Q: The target is a DUF1801 domain-containing protein from an Actinomycetes bacterium, possibly just one domain of it: MTVIDDFLVGVKEPQRSVLLELRKVILEFIPDAEECISYNLPCFKVDGKGIAGFDAYKNHNSYFPFSGHVFQELTSELEGYTFTKGSLHFSKDECLPRDLVKRLIEVRLAQAF
The starting binder is an antibody Fv: VH: QVQLKESGPGLVAPSQSLSITCTVSGFSLRYQFFNWVRQPPGKGLEWLGMIFNPGLTDYNSALKSRLSISKDNSKSQVFLKMNSLHTDDTARYYCAREVKSHFEYWGQGTTLTVSS VL: DIQMTQSPASLSASVGETVTITCRASGNVNNILAWYQQKQGKSPQLLVYYASNLADGVPSRFSGSGSGTQYSLKINSLQPEDFGSYYCQHLYRYPLTFGGGTKLEIK

Modelled complex:
């Protein structure tokens, strides 16, 4: 049905369930987002702009804000997380907190719109 | 030419509910942050809440149990609803469009008086 | 929630003077701070965004500065049309909050 559903079929547990939960949380905040695959990973677009994305790796999951300027505004909220300018790592076994996902999306949208 | 215009009932009795409408023109309502702000007579500005879409709203912490913000993109309208009014809710109510983390466009405001 | 403490609450100055209004945030707002002017009976108007960027059409005698938790609005060479109220606002995270305001009177 969606390209992200197809992507997740190929992801092993526990990461498949964790990323399904993250997808659900993202769509709570941007329910009319276009789901697509961009740079070979799931992406959620609003008005053609990439707002959120994720991927599974061997030892962690990653969240992508599709902007190098989101995490620098969230340093205190991201204390305890490993991140680069474009990638926030999180556990294979546990989804990002809902309030943090809301915050990540709000910051990205506030910069883009 | 971006324009925002608030309209509301003017006078409401205590314990009743308020509905104020912000009608916008000059741009699409879709994919925009809208905020409500009020100002009691002779006092400062108080932020009430924000809507981007129905799934993404935020409210003033002290007022959130009484507030609801919604919008209708097809009518170019944003709505503020407030329940259980008291006389302290008497104020001028503004809608504002937030653009890249600042309120660039404001309506002229509409006055609400809560009096028995 | 982050609160903004604005000072002074009121200020009286002569045309040609320089004045400074300050805002202190209860937590870091990362320069995501705006200043507004409100003339009596009118809606607020944006003066400064991102702590130091002047909005279009705002005279260069206005300037914003600061970082972290401390921010200022400076008005050089006051003009009669600068009379009114001034508010800071952080937009770093929801809920958003305004400072208490500064009423500027020109003598």
Where do they meet?

A: On a largely helical face. Numbering each chain sequentially, heavy Y31, F33 and F52 cover a hydrophobic patch formed by target V46, L109, A110 and the terminal F113. Heavy D58 pairs with target K102, while the light chain reaches target E73, E77, R103 and E106. All structures and outcomes here come from computation, not experiment.

Q: Heavy S101 grazes target A110, and light Y92 hydrogen-bonds to target E73's backbone and to R103. Does heavy S101→Q + light Y92→F weaken or strengthen binding?

A: It strengthens predicted binding and becomes the incumbent, the best design so far and the base for further substitutions. Heavy Q101 hydrogen-bonds to target E73 and rests against A110 and Q111. Light F92 trades its hydrogen bonds for packing on E73. Glutamine's longer reach may explain the gain, but either substitution could contribute.

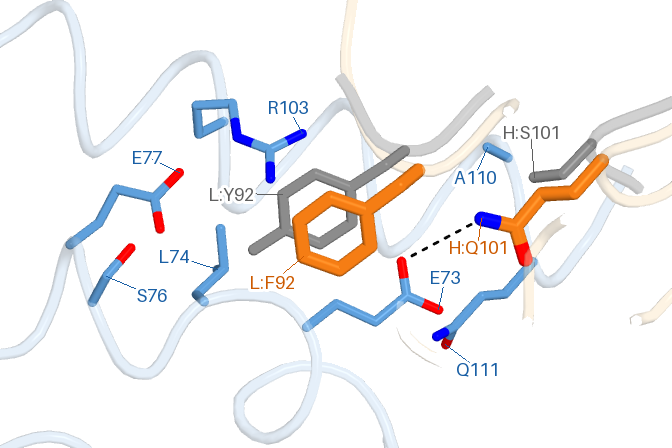
Light Y92→F and heavy S101→Q near target E73, A110 and Q111, with old side chains gray, new ones orange and target residues blue. Only one of the repeated predictions is pictured each time, with dashes for its possible hydrogen bonds; the text follows the consensus of the predictions, so the two can differ.

Q: Rate heavy Y31→F + N53→K + D58→W. The old residues respectively touch target V46, D47 and F113, hydrogen-bond to F29's backbone, and pair with K102.

A: Very harmful, most likely, and no reliable pose emerges. Removing two polar anchors while adding bulk may be too disruptive.

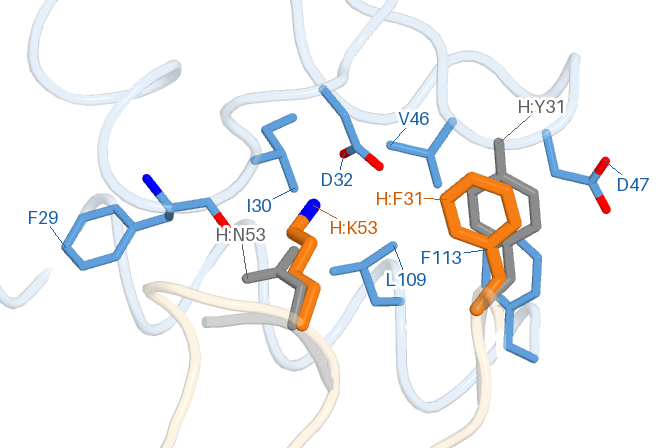
Heavy Y31→F and N53→K, overlaid on the incumbent's pose near target F29, V46, D47 and F113.

Q: Heavy F33 covers target L109, A110 and F113, heavy G55 skims E28 and F29, and heavy D58 pairs with K102. Is heavy F33→G + G55→K + D58→H a weaker or stronger partner?

A: Far weaker, the prediction suggests, and its placement is uncertain. Glycine would leave a hole over the hydrophobic patch, though the lost acid may also matter.

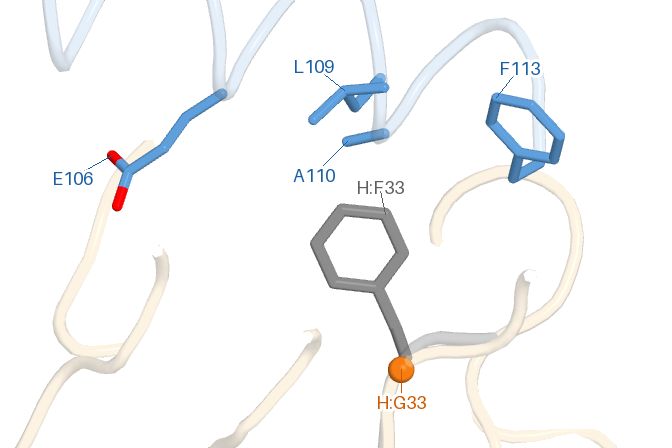
Heavy F33→G, overlaid on the incumbent's pose near target L109, A110 and F113.

Q: Heavy D58 lies near target E106 as well as K102, and light N30 brushes Q72 and E73. I can only afford improvements. Does heavy D58→R + light N30→Y qualify?

A: It doesn't; predicted binding is flat. Heavy R58 pairs with target E106 but sits near the like-charged K102, apparently exchanging one attraction and repulsion for another. Light Y30 stays peripheral, and heavy F52 loses target V46.

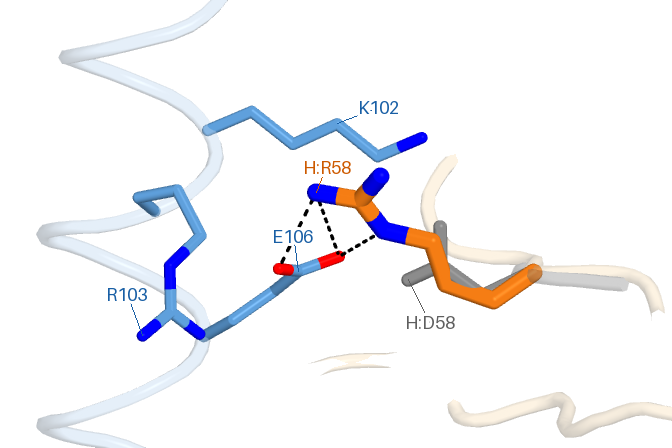
Heavy D58→R beside target K102, R103 and E106.

Q: Heavy Y31 lies on target V46, D47 and F113, light R93 pairs with E77, and light Y94 rests on E106. Does heavy Y31→F + light R93→K + Y94→V help or hurt?

A: It hurts predicted binding badly, leaving no trustworthy pose. The substitutions look mild, but losing two hydroxyls, a ring and arginine's broad charged tip may add up.

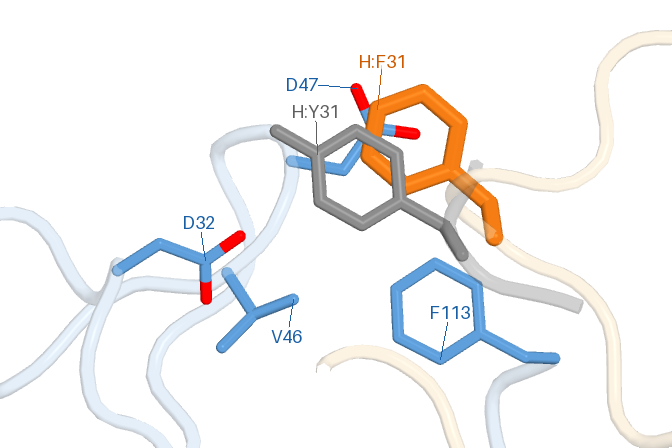
Heavy Y31→F, overlaid on the incumbent's pose near target V46, D47 and F113.

Q: Rate heavy Q101→L + light N30→S. The glutamine bonds to target E73 and touches A110 and Q111; the asparagine skims Q72 and E73.

A: Neutral, most likely. Heavy L101 keeps the packing without the hydrogen bond, and light S30 only brushes target E73. Filling the space beside target A110 may matter more than that bond.

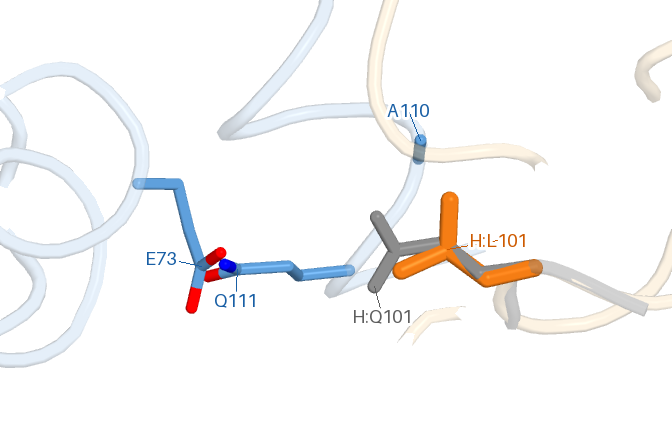
Heavy Q101→L beside target E73, A110 and Q111.

Q: Heavy F33 and F52 share target L109 and F113, and heavy Q101 bonds to E73. Is heavy F33→Y + F52→M + Q101→L weaker or stronger?

A: Much weaker in the prediction, with no dependable pose. The leucine was tolerated before, so suspicion falls on the altered rings over the hydrophobic patch.

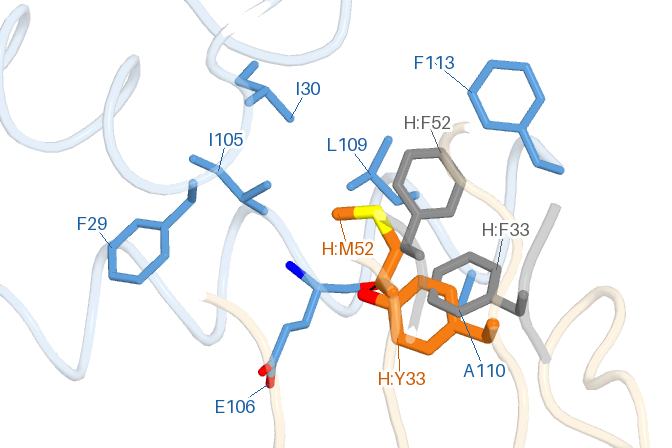
Heavy F33→Y and F52→M near target L109, A110 and F113.

Q: Heavy Y31 and F52 both touch target V46 and F113, and heavy T57's backbone bonds to K102. Does heavy Y31→F + F52→E + T57→V earn a place in my budget?

A: No; predicted binding falls steeply and the pose is unresolved. Burying glutamate against hydrophobic residues is probably costly, although Y31→F has now featured in three large losses.

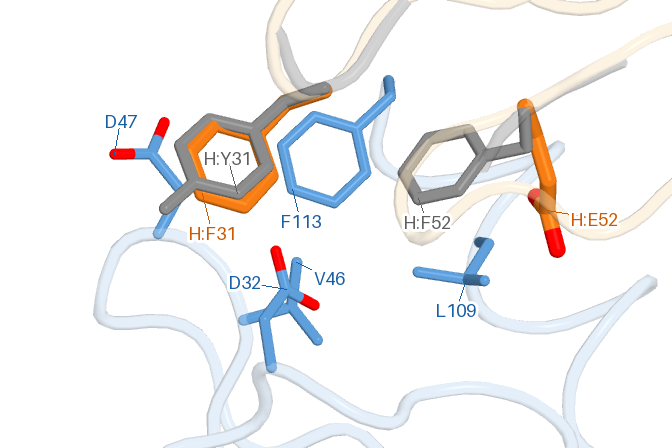
Heavy Y31→F and F52→E, overlaid on the incumbent's pose near target V46, L109 and F113.

Q: Heavy Q32 and E104 have no lasting target contact, while light Y94 rests on E106. Does heavy Q32→K + E104→D + light Y94→P weaken or strengthen binding?

A: It strengthens it in the model, giving a new incumbent. Heavy K32 and D104 stay off the target, and light P94 only grazes R103 and E106. Heavy F33 loses target F113, heavy F52 loses V46, and light R93 is no longer crowded against R103. Loop shape or eased repulsion could contribute, but the contacts offer no clear explanation.

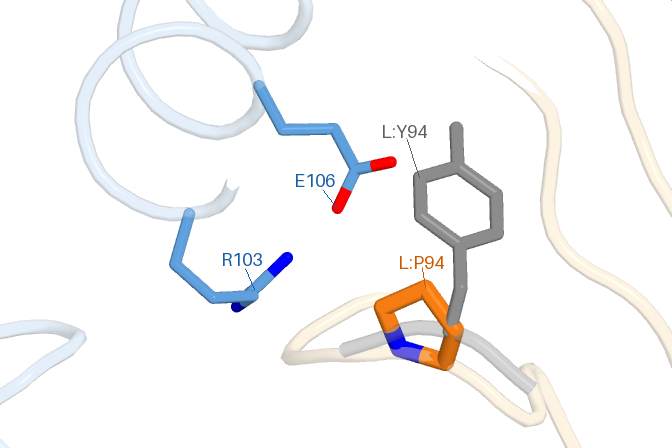
Light Y94→P beside target R103 and E106.

Q: Rate heavy F52→I + light F92→I. The first ring touches target L109 and F113, the second E73.

A: Harmful, most likely. Light I92 keeps target E73, but heavy I52 holds only L109. Heavy Y31 shifts from target D47 toward I30 and D32, heavy R30 pairs with D47, and heavy Q101 loses Q111. The new contacts apparently cannot replace a ring that reaches F113.

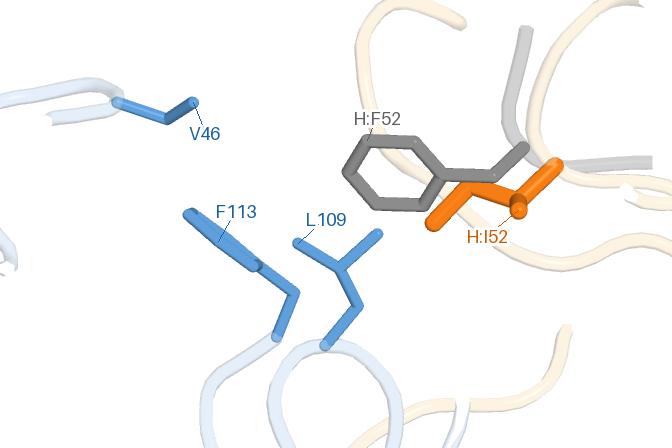
Heavy F52→I beside target V46, L109 and F113.

Q: Heavy Y31 covers target V46, D47 and F113, heavy N53 bonds to F29's backbone, and light R93 now skims S76, E77 and R103. Is heavy Y31→R + N53→L + light R93→V a weaker or stronger partner?

A: Far weaker, by prediction, even though heavy R31 keeps its packing and forms salt bridges with target D32 and D47. Heavy L53 swaps the hydrogen bond for contact with target I30, and light V93 stays marginal. Exposed salt bridges compete with water and may not repay the lost ring and backbone bond.

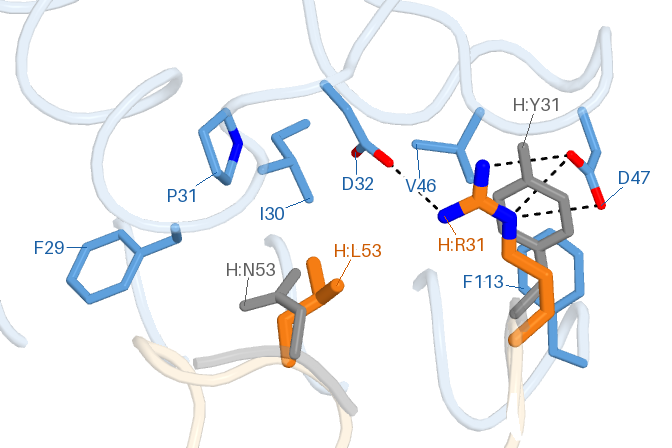
Heavy Y31→R and N53→L near target F29, I30, D32 and D47.

Q: Heavy F33 sits on target L109 and A110, heavy V99 grazes F113, and light P94 grazes R103 and E106. Is heavy F33→Y + V99→L + light P94→H worth paying for?

A: No; predicted binding drops sharply. Heavy Y33 keeps its packing and adds a hydrogen bond to target E106's backbone, the other two remain marginal, and light R93 nears R103 again. The contacts leave the loss unexplained, though both variants carrying F33→Y fare badly.

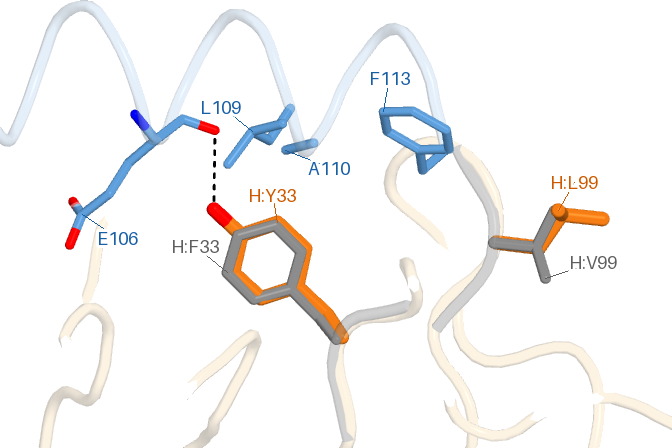
Heavy F33→Y and V99→L near target E106, L109, A110 and F113.

Q: Heavy Q101 touches target E73, A110 and Q111, and light R93 skims S76, E77 and R103. Does heavy Q101→K + light R93→N raise or lower binding?

A: It lowers predicted binding. Heavy K101 forms a salt bridge with target E73 and keeps A110 but loses Q111, while light N93 only brushes R103. The new charge pair seems insufficient to offset the lost contacts.

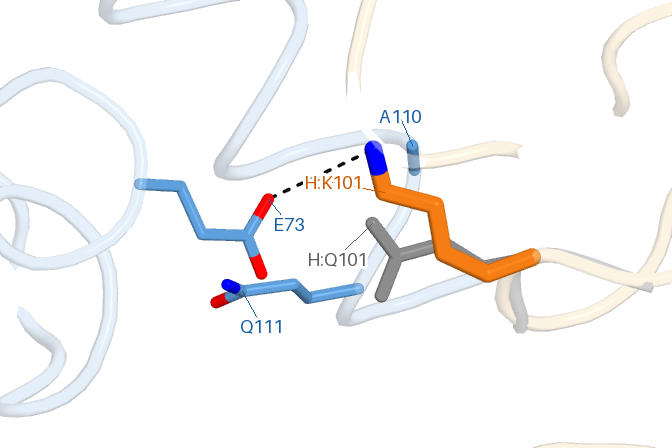
Heavy Q101→K beside target E73, A110 and Q111.

Q: Rate heavy T57→I + E98→M + light N30→L. At present the threonine's backbone bonds to target K102, the glutamate grazes A110 and F113, and the asparagine bonds to Q72's backbone.

A: Beneficial, most likely, and it becomes the incumbent. Heavy I57 keeps the backbone bond, heavy M98 still makes only glancing contact, and light L30 lies against target E73. Light R93 is again near target R103. Removing a charge beside the hydrophobic patch and adding packing could both help.

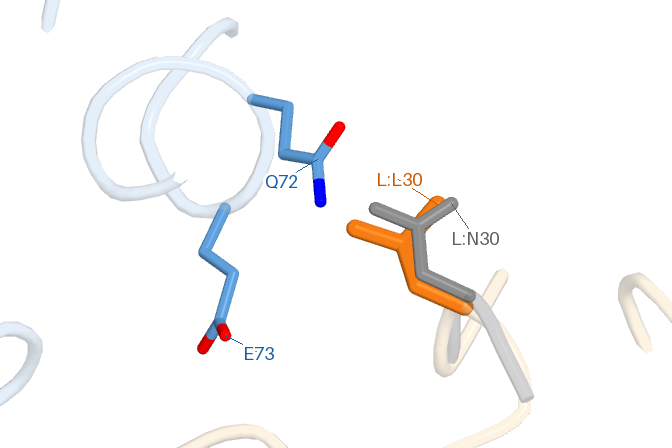
Light N30→L beside target Q72 and E73.

Q: Heavy Q101 now bonds to target E73 and A110's backbone and touches Q111, light L30 rests on E73, and light R93 pairs with E77 near R103. Is heavy Q101→R + light L30→N + R93→S weaker or stronger?

A: Apparently neither, in the model. Heavy R101 pairs with target E73 and still touches A110. Light N30 and S93 make little contact, and light I32 loses E73. The new salt bridge and relief from R103's repulsion may balance the losses.

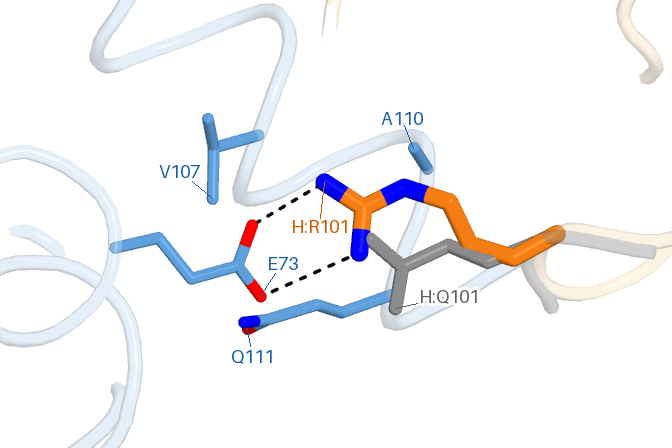
Heavy Q101→R beside target E73, A110 and Q111.

Q: Heavy F33 covers target E106, L109 and A110, heavy K100 touches A112 and bonds backbone to backbone with F113, and light P94 skims R103 and E106. Does heavy F33→V + K100→Y + light P94→E make the budget?

A: It doesn't; predicted binding plunges, without a credible pose. Valine probably underfills the ring's space, and glutamate would sit near target E106's like charge.

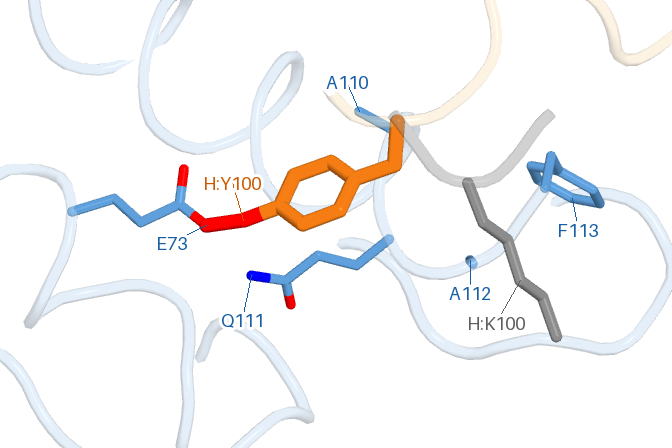
Heavy K100→Y near target A112 and F113.

Q: Heavy F33 lies on target E106, L109 and A110, heavy L56 on K102 and E106, and light L30 on E73. Does heavy F33→K + L56→R + light L30→A weaken or strengthen binding?

A: It greatly weakens predicted binding, and no pose is convincing. Charges replace two hydrophobic contacts, probably a poor trade even with E106 nearby.

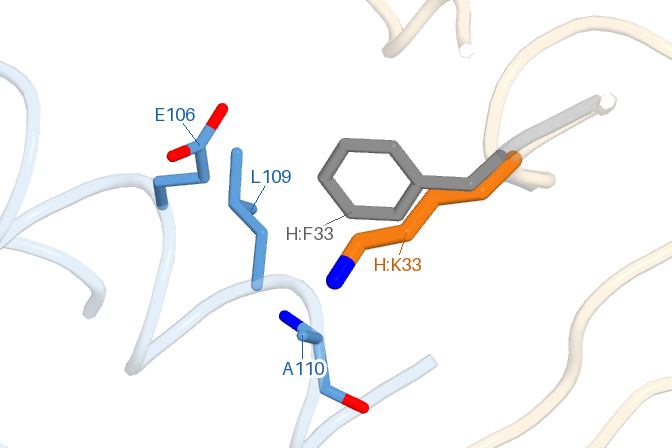
Heavy F33→K, overlaid on the incumbent's pose near target E106, L109 and A110.

Q: Rate heavy G55→S + L56→G + D58→L. The glycine skims target E28 and F29, the leucine lies on K102 and E106, and the aspartate pairs with K102.

A: Very harmful, most likely. Heavy S55 bonds to target E28's backbone and touches F29, but heavy G56 loses contact. Heavy L58 rests on target E106 with no salt bridge, and heavy F33 loses E106. The weakened hold on this helix seems to outweigh the serine's gains.

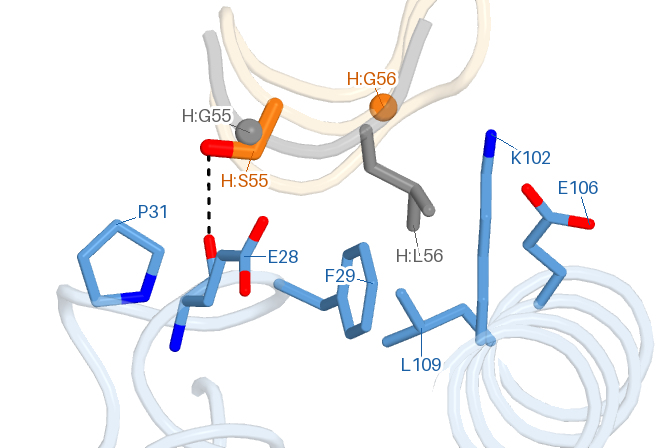
Heavy G55→S and L56→G near target E28, F29, K102 and E106.

Q: Which design comes out best?

A: The incumbent carrying heavy Q32→K + T57→I + E98→M + S101→Q + E104→D and light N30→L + Y92→F + Y94→P. It has a confidently modelled interface and is predicted to bind far better than the start.
Its sequence is: VH: QVQLKESGPGLVAPSQSLSITCTVSGFSLRYKFFNWVRQPPGKGLEWLGMIFNPGLIDYNSALKSRLSISKDNSKSQVFLKMNSLHTDDTARYYCARMVKQHFDYWGQGTTLTVSS VL: DIQMTQSPASLSASVGETVTITCRASGNVLNILAWYQQKQGKSPQLLVYYASNLADGVPSRFSGSGSGTQYSLKINSLQPEDFGSYYCQHLFRPPLTFGGGTKLEIK

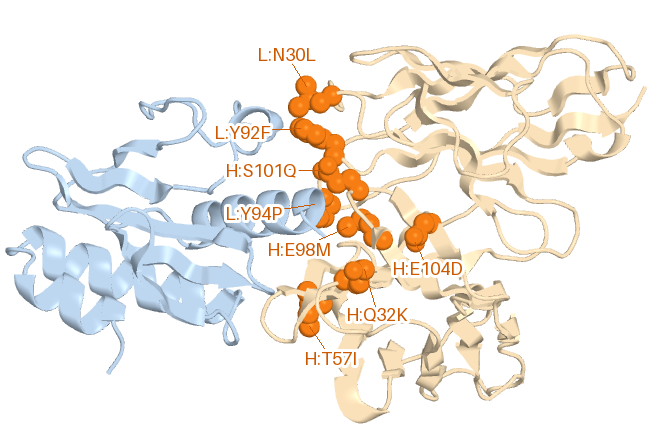
The final complex, with the target pale blue, the binder pale orange and side chains that differ from the start shown as orange spheres.

Q: What does this target want from a binder?

A: The predictions favor heavy Y31, F33 and F52 as an aromatic cover for target V46, L109, A110 and F113. Every variant altering one of them does worse, though always alongside other substitutions. They also favor keeping heavy N53 and K100, which bond to the target's backbone, hydrophobic heavy L56 against K102 and E106, and a charge at heavy 58, where arginine appears tolerable in place of aspartate.

The edges allow more freedom. The best design puts glutamine at heavy 101 to reach target A110, Q111 and E73, and surrounds E73 with nonpolar light L30, I32 and F92. The predictions argue against shrinking or charging the central rings, adding a hydroxyl at heavy 33, or giving up close packing for an extra salt bridge or hydrogen bond.